# Designing a nanobody against a TNFR-Cys domain-containing protein

The target was a TNFR-Cys domain-containing protein from Nannospalax galili.

Target sequence: MSATPESLSSCRLDEYRSARHCCKLCPAGEHVGESCVSPHTQGECAKCEPGTFTKSANGLDSCLLCSTCGDDQEMMAECTATRDRICQCRKGHFYHDPESSEICRQCTKCPPETSVLQECSSTADTVCSSAAP

Starting nanobody, numbered sequentially along the chain: QVQLVESGGGLVQAGGSLRLSCAASGSISNALQIGWYRQAPGKQRELVAAIRETRNKSYADSVKGRFTLSRDNAKNTVYLQMNSLKPEDTAVYYCNVRLQGQYWGQGTQVTVSS

Structure prediction before any mutation:
Amino acid sequence: MSATPESLSSCRLDEYRSARHCCKLCPAGEHVGESCVSPHTQGECAKCEPGTFTKSANGLDSCLLCSTCGDDQEMMAECTATRDRICQCRKGHFYHDPESSEICRQCTKCPPETSVLQECSSTADTVCSSAAP
Amino acid sequence: QVQLVESGGGLVQAGGSLRLSCAASGSISNALQIGWYRQAPGKQRELVAAIRETRNKSYADSVKGRFTLSRDNAKNTVYLQMNSLKPEDTAVYYCNVRLQGQYWGQGTQVTVSS
């Protein structure tokens, strides 16, 4: 086994750093199974296991776990080997902030003296006009 | 190249809380996934919590409702708030960032005594 000098961030744009060398990326829907044995070559890639995905070429040692929809969400698209599951807030709610304890919030209802400037959608709350004098 | 430094581990009584932090040396705002794994002695490393580029979070069944993952992109830091800790949560916790490749921290020990 020849020693290859370690260098920080020396890999090409279409490569990732393994323990020994820069290796060519695995395609979307796959992950690295075995790293490359020669620099700048592709190692062994493996297909994502069911329930996992990768949406782009990568140097990951495992695929990303598919998202699960919360109780306040409904599924709009299933996870595939190349695309995460798409979840959307149920009708009457919008996607607020995934870092809060309440991912989906109830849409605002505009007060009677105002009007709706923008209807509530799954990703944005209702926007109400200012109250008229 | 990204370096990850975990902190906040330690010894805590069952039912207690800890907050783990993972500071990154480079930007992680464009990561495909950021999360925490843990490894107990004699067991395989398992995913605990992750947040994706879409901001969706996922948690292991064993920690749902007790652990909360958050991130502060301005500080380039990821947090794991661990509440209602149990002895079975005892493990080394590793920060992981997945970009084109992936990066691991050195790990921080969490020990929960009964």
């Amino acid at each position: 086994m020849s020693a290859t000098p370690e260098s920080l961030s020396s890999c090409r744009l279409d490569e990732y750093r393994s323990a020994r060398h820069c290796c060519k990326l695995c395609p979307a829907g796959e992950h690295v199974g075995e790293s490359c044995v020669s620099p700048h070559t592709q190692g062994e890639c493996a297909k994502c296991e069911p329930g996992t995905f990768t949406k782009s070429a990568n140097g990951l040692d495992s695929c990303l776990l598919c998202s699960t929809c919360g109780d306040d969400q409904e599924m709009m698209a299933e996870c595939t080997a190349t695309r995460d599951r798409i979840c959307q807030c149920r009708k009457g709610h919008f996607y607020h902030d995934p870092e809060s304890s309440e991912i989906c919030r109830q849409c605002t209802k505009c007060p009677p003296e105002t009007s709706v400037l923008q209807e509530c959608s799954s990703t944005a709350d209702t926007v109400c006009s200012s109250a008229a004098p | 190249q990204v370096q990850l430094v975990e902190s906040g581990g330690g010894l805590v009584q069952a039912g207690g809380s800890l907050r783990l932090s993972c500071a990154a040396s480079g930007s992680i705002s464009n990561a495909l996934q950021i999360g925490w794994y843990r490894q107990a002695p004699g067991k395989q490393r398992e995913l605990v919590a992750a947040i994706r580029e879409t901001r969706n979070k996922s948690y292991a069944d064993s920690v749902k409702g007790r652990f909360t993952l958050s991130r502060d992109n301005a500080k380039n830091t990821v947090y794991l708030q661990m509440n209602s800790l149990k002895p079975e949560d005892t493990a080394v916790y590793y920060c992981n960032v997945r970009l084109q490749g992936q990066y691991w921290g050195q790990g921080t020990q969490v020990t929960v005594s009964s």

All structures and effects on binding described here were computed, not measured.

## Ile51Lys, Glu53Gln and Arg55Trp

These CDR2 substitutions together gave a predicted loss, and the variant could not be placed reliably. Ile51 had made no steady contact, but Glu53 had formed a salt bridge with target Lys55, and Arg55 had rested against target Pro98. Neutral glutamine cannot keep that charge pairing, which may have contributed.

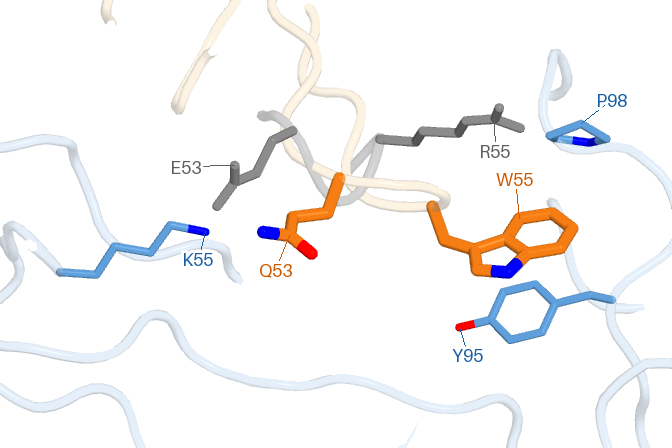
Arg55Trp and Glu53Gln with target Lys55, Tyr95 and Pro98; old side chains are gray, new ones orange and target residues blue. Each close-up shows one of several predicted models, with close polar atoms joined by dashes; the text counts only contacts that most of the models share.

## Gln100Leu

With Gln100Leu in CDR3, the modelled interface deteriorated and no dependable pose emerged. The glutamine had hydrogen-bonded to the backbone of target Leu13 and Glu15 and leaned on Leu25, while its main chain paired with target Gly59. Leucine's side chain cannot form hydrogen bonds, which this design may have relied on.

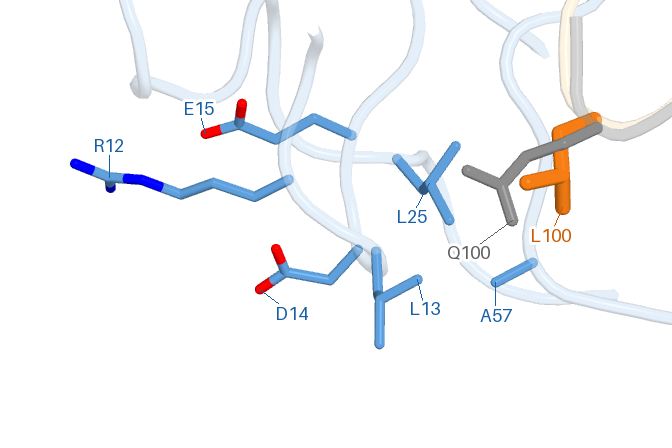
Gln100Leu with target Leu13, Glu15 and Leu25.

## Ile34Leu, Arg52Thr and Asn56Arg

Ile34Leu in CDR1, with Arg52Thr and Asn56Arg in CDR2, left predicted binding about the same and was not kept. Threonine gave up Arg52's salt bridge to target Asp84 and hydrogen bond to the Leu65 backbone, suggesting that these were dispensable. Binder position 34 stayed out of contact, and position 56 still only grazed target Ser67.

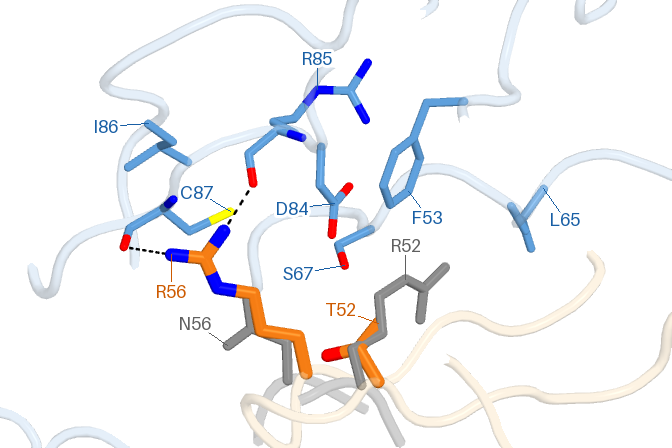
Asn56Arg and Arg52Thr with target Leu65, Ser67 and Asp84.

## Leu32Tyr

A predicted loss followed Leu32Tyr in CDR1. Leucine had only brushed target Leu64, whereas tyrosine lay against Leu64 and Lys55 and hydrogen-bonded to Ser56. Binder Arg52 also gained packing against target Leu65. These added contacts did not explain the loss.

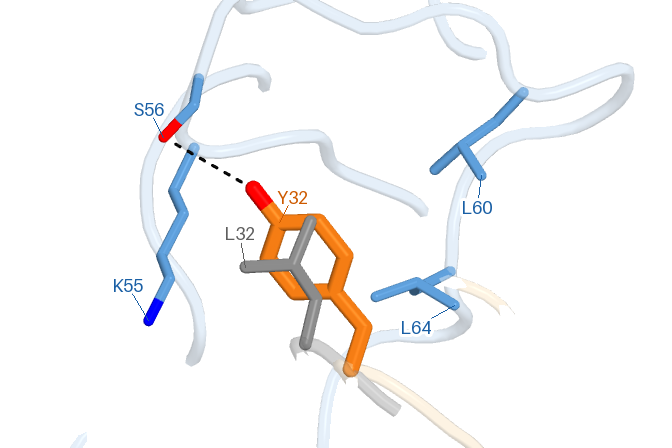
Leu32Tyr with target Lys55, Ser56 and Leu64.

## Ile51Leu, Arg55Gln, Lys57Leu and Leu99Phe

Combining Ile51Leu, Arg55Gln and Lys57Leu in CDR2 with Leu99Phe in CDR3 caused a large predicted loss, leaving the pose uncertain. Like Arg55, binder Lys57 had lain against target Pro98, and it had also hydrogen-bonded to the backbone of Pro98 and Glu99. Leucine lacks the amine for that job, a possible cause. Binder Ile51 and Leu99 had made little or no contact.

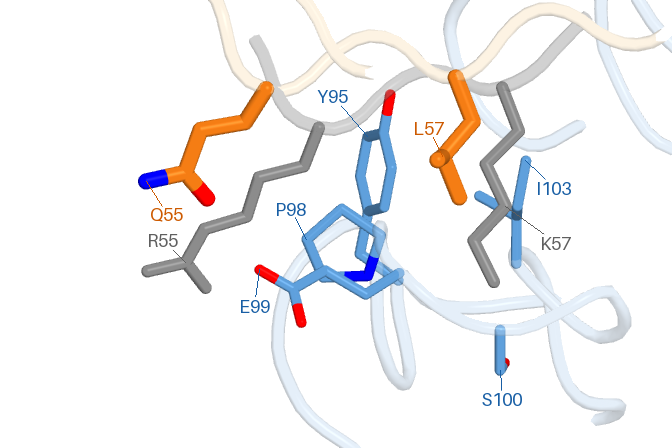
Lys57Leu and Arg55Gln with target Tyr95, Pro98 and Glu99.

## Glu53Tyr, Gln100Met, Gly101Thr and Gln102Lys

The modelled interface deteriorated sharply with Glu53Tyr in CDR2 and Gln100Met, Gly101Thr and Gln102Lys in CDR3. No reliable pose remained. The variant removed the acid that paired with target Lys55, the amide that reached the Leu13 and Glu15 backbone, and the amide that bonded to Asp61. It also enlarged a glycine skimming target Tyr16, Gly59 and Leu60. Any of these could have mattered.

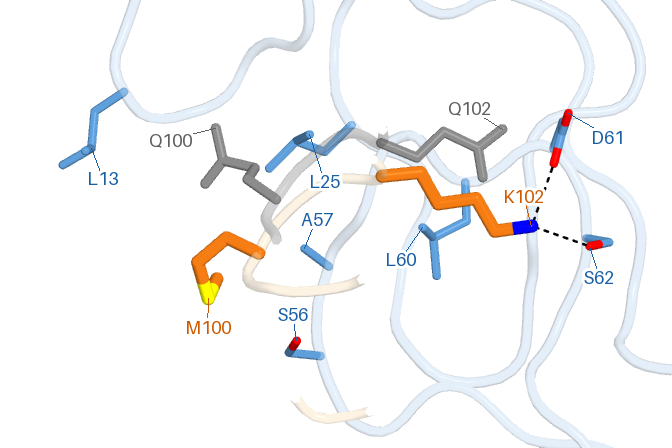
Gln100Met and Gln102Lys with target Leu13, Leu25 and Asp61.

## Asn56Arg, Lys57Arg and Gln102Leu

Asn56Arg and Lys57Arg in CDR2, plus Gln102Leu in CDR3, produced a large predicted loss and an unresolved pose. Asn56Arg had been tolerated in an earlier combination, so suspicion fell on the others. Arginine kept Lys57's charge but changed its shape near target Pro98 and Glu99, and leucine could not replace Gln102's hydrogen bond to target Asp61.

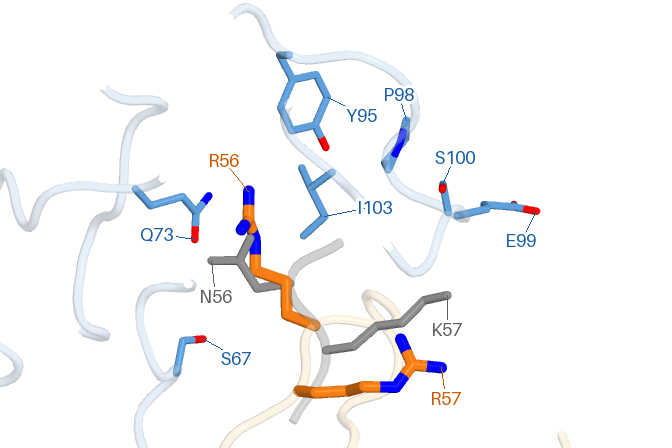
Lys57Arg and Asn56Arg with target Ser67, Pro98 and Glu99.

## Gln33Tyr, Glu53Tyr, Lys57Pro and Gly101Tyr

Spread across all three CDRs, these substitutions made the modelled interface deteriorate severely, with no trustworthy placement. Bulky rings replaced the glutamine against target Leu64, the glutamate paired with target Lys55 and the glycine near target Tyr16. Proline removed Lys57's amine and would also restrict the loop's backbone. Their effects could not be separated.

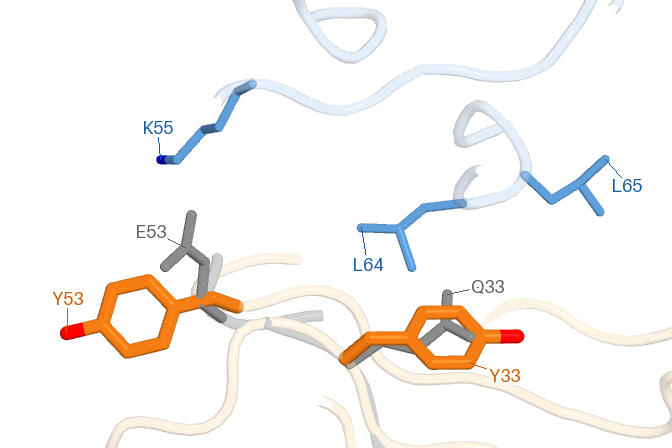
Gln33Tyr and Glu53Tyr, laid onto the earlier design's pose, with target Lys55, Leu64 and Leu65.

## Ser58Tyr

Ser58Tyr in CDR2 brought a predicted gain, and this variant became the working design. Serine had made no steady contact, whereas tyrosine reached target Leu65, which binder framework residue Leu47 already touched in the starting design. The ring probably helped by covering more of that hydrophobic side chain.

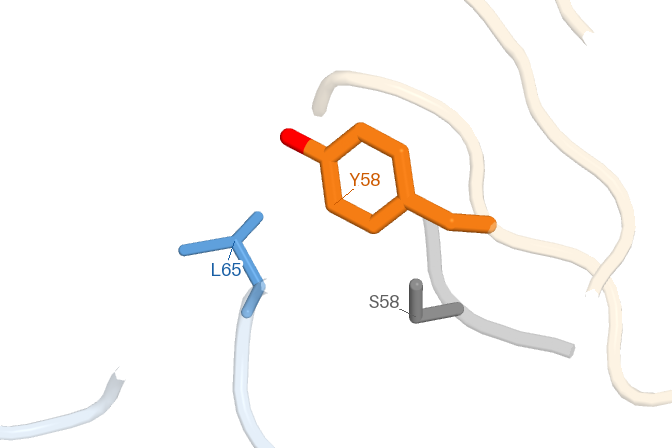
Ser58Tyr with target Leu65.

## Gly101Tyr

On its own, Gly101Tyr in CDR3 led to a large predicted loss. The pose shifted, with tyrosine hydrogen-bonding to the backbone of target Arg17 and binder Lys57 forming a main-chain bond with target Thr68. Meanwhile, binder Gln100 lost its hold on target Leu13, Glu15 and Leu25. The ring was probably too big for the space beside target Tyr16 and Gly59.

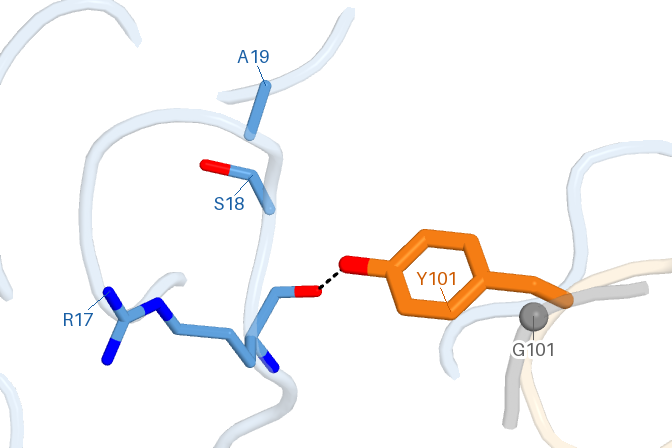
Gly101Tyr with target Arg17, Ser18 and Ala19, the old binder laid onto the new pose.

## Lys57His

The modelled interface deteriorated greatly after Lys57His in CDR2. In the working design, lysine formed a salt bridge with target Glu99, whereas histidine, shorter and mostly neutral, only grazed Ser100. The pose shifted: binder Arg55 moved from target Pro98 to Tyr95, and binder Arg98 lost its salt bridge to target Asp61. Lysine's reach and charge may therefore have helped orient the whole nanobody.

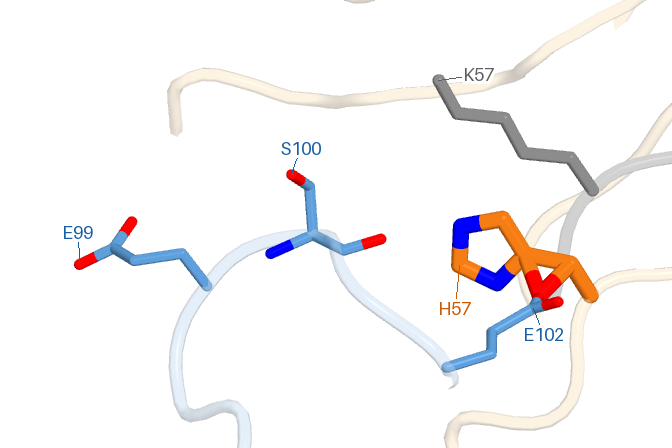
Lys57His with target Glu99, Ser100 and Glu102.

## Gln33Glu, Arg55Gly and Gln102Ser

The modelled interface improved with Gln33Glu in CDR1, Arg55Gly in CDR2 and Gln102Ser in CDR3, and all were carried forward. Glu33 and Gly55 kept only faint contact with target Leu64 and Pro98, respectively. Serine gave up packing against target Leu60 but hydrogen-bonded to both the side chain and backbone of Asp61.

Elsewhere, binder Trp104 gained a hydrogen bond to target Asp61, Arg52 met target Leu64, and Gln1 met target Arg17. A closer fit around Asp61 was a plausible cause, though no substitution was tested alone.

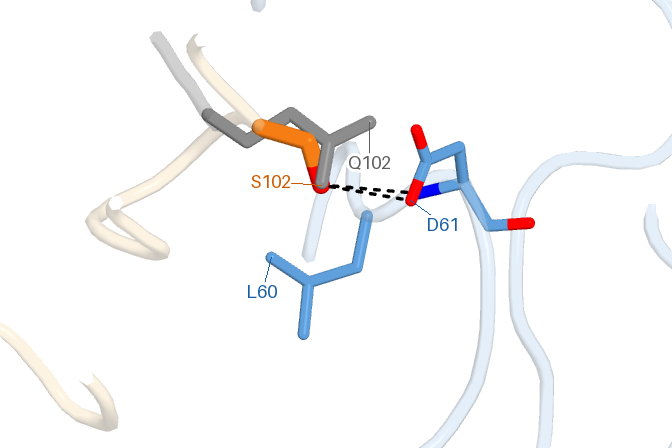
Gln102Ser with target Leu60 and Asp61.

## Gln100Tyr

Gln100Tyr in CDR3 resulted in a large predicted loss. The main-chain bond to target Gly59 survived, but the hydrogen bonds to Leu13 and Glu15 and the packing against Leu25 disappeared. Binder Gln1 also left target Arg17. The rigid ring apparently could not settle where glutamine had.

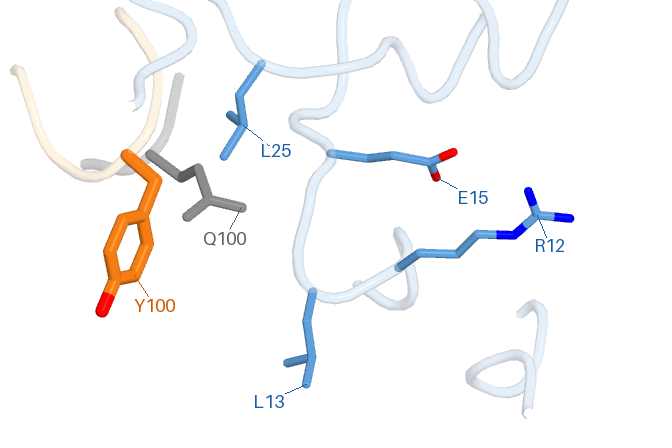
Gln100Tyr with target Leu13, Glu15 and Leu25.

## Gln100Leu

Repeated on the current working design, Gln100Leu left the modelled interface essentially unchanged and was not adopted. Leucine gave up the bonds to target Leu13 and Glu15, but nestled against Tyr16 and Leu25 and kept the main-chain bond to Gly59. The substitutions adopted since its earlier test may have steadied the complex enough for hydrophobic packing to suffice.

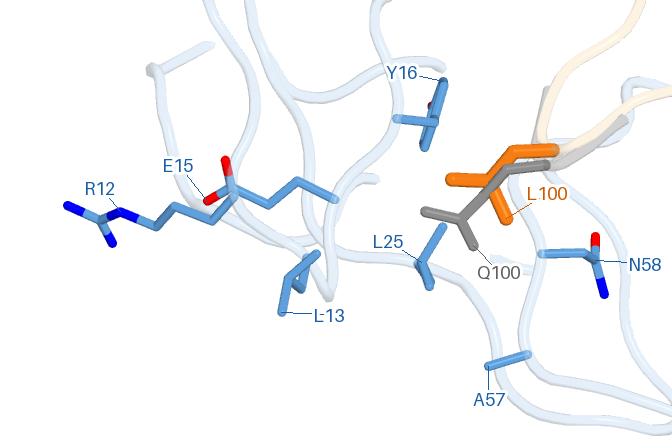
Gln100Leu with target Glu15, Tyr16 and Leu25.

## Glu33Gln, Arg52Ser, Gln100Leu and Gly101Val

Together, Glu33Gln in CDR1, Arg52Ser in CDR2, and Gln100Leu and Gly101Val in CDR3 yielded a predicted gain and a new working design. The restored Gln33 lay against target Leu64 and hydrogen-bonded to the Leu65 backbone. Ser52 traded arginine's contacts with target Leu64, Leu65 and Asp84 for a hydrogen bond to Ser67. Leu100 kept its contacts with target Leu25 and Gly59, while Val101 fitted against target Tyr16 and Gly59.

Binder Asn56 now bonded to target Thr68 and Gln73, and binder Leu32 reached target Leu64, although Ser102 loosened its grip on target Asp61. Since Gln100Leu alone had been neutral, the gain probably depended on its companions.

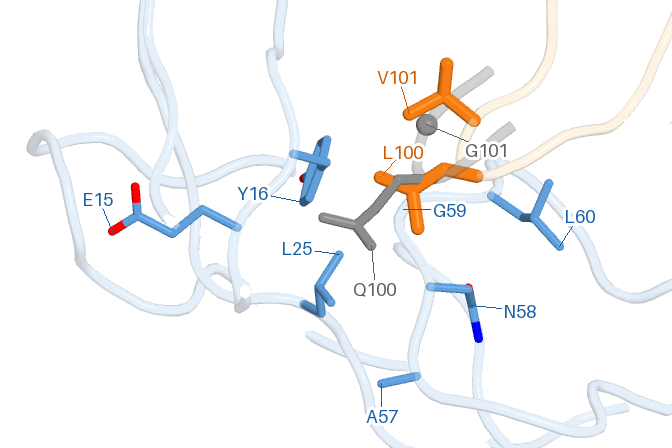
Gln100Leu and Gly101Val with target Tyr16, Leu25 and Gly59.

## Leu100Gly, Val101Ile and Ser102Lys

These CDR3 substitutions caused a large predicted loss, with no credible pose, and were dropped. Glycine removed the side chain touching target Leu25, isoleucine added bulk beside target Tyr16 and Gly59, and lysine replaced the hydroxyl bonded to target Asp61. Offering a positive charge to that acid was not enough to offset the changes.

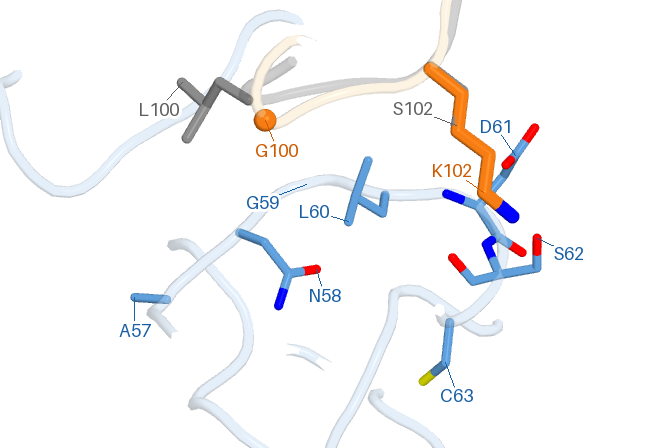
Leu100Gly and Ser102Lys, laid onto the earlier design's pose, with target Gly59, Leu60 and Asp61.

## What the predictions favored

The best design overall carried Arg52Ser, Arg55Gly, Ser58Tyr, Gln100Leu, Gly101Val and Gln102Ser. Its interface was confidently modelled and showed a large predicted gain over the start.

Final sequence: QVQLVESGGGLVQAGGSLRLSCAASGSISNALQIGWYRQAPGKQRELVAAISETGNKYYADSVKGRFTLSRDNAKNTVYLQMNSLKPEDTAVYYCNVRLLVSYWGQGTQVTVSS

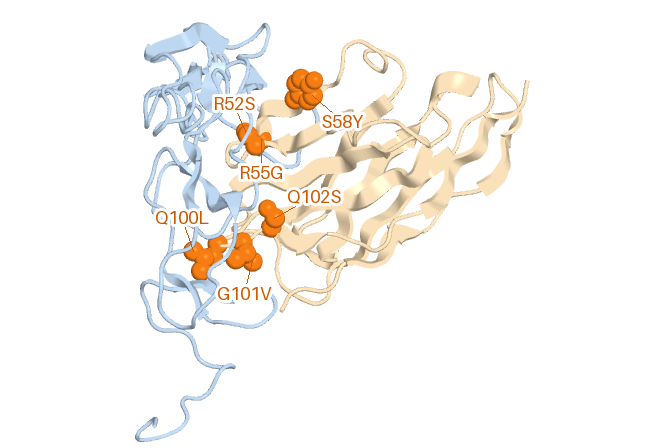
The final complex, with the target pale blue, the binder pale orange and side chains that differ from the start as orange spheres.

The target's loop from Gly59 to Leu65 carried much of the interface. The predictions favored covering target Leu64 with binder Leu32 and Gln33, and target Leu65 with Leu47 and an aromatic ring at position 58. Target Asp61 was met by binder Arg98, a small hydroxyl at 102 and Trp104. Arg98, never varied, also engaged target Leu60, Ser62 and Leu64.

Toward target Tyr16 and Leu25, the models preferred moderate size: glutamine or, in a suitable background, leucine at binder position 100, and glycine or valine at 101. In CDR2, the favored design used small polar residues at 52 and 56 to reach target Ser67, Thr68 and Gln73, and an acid at 53 for target Lys55. Binder Lys57 made no notable final contact, with framework Arg71 and Asn73 meeting target Glu99 instead, but every variant that replaced it suffered a large predicted loss.

The predictions argued against tyrosine at binder positions 32, 100 and 101, and against histidine at 57. Removing the acid at 53, or placing lysine or leucine at 102, also looked unfavorable, though only in combination with other substitutions.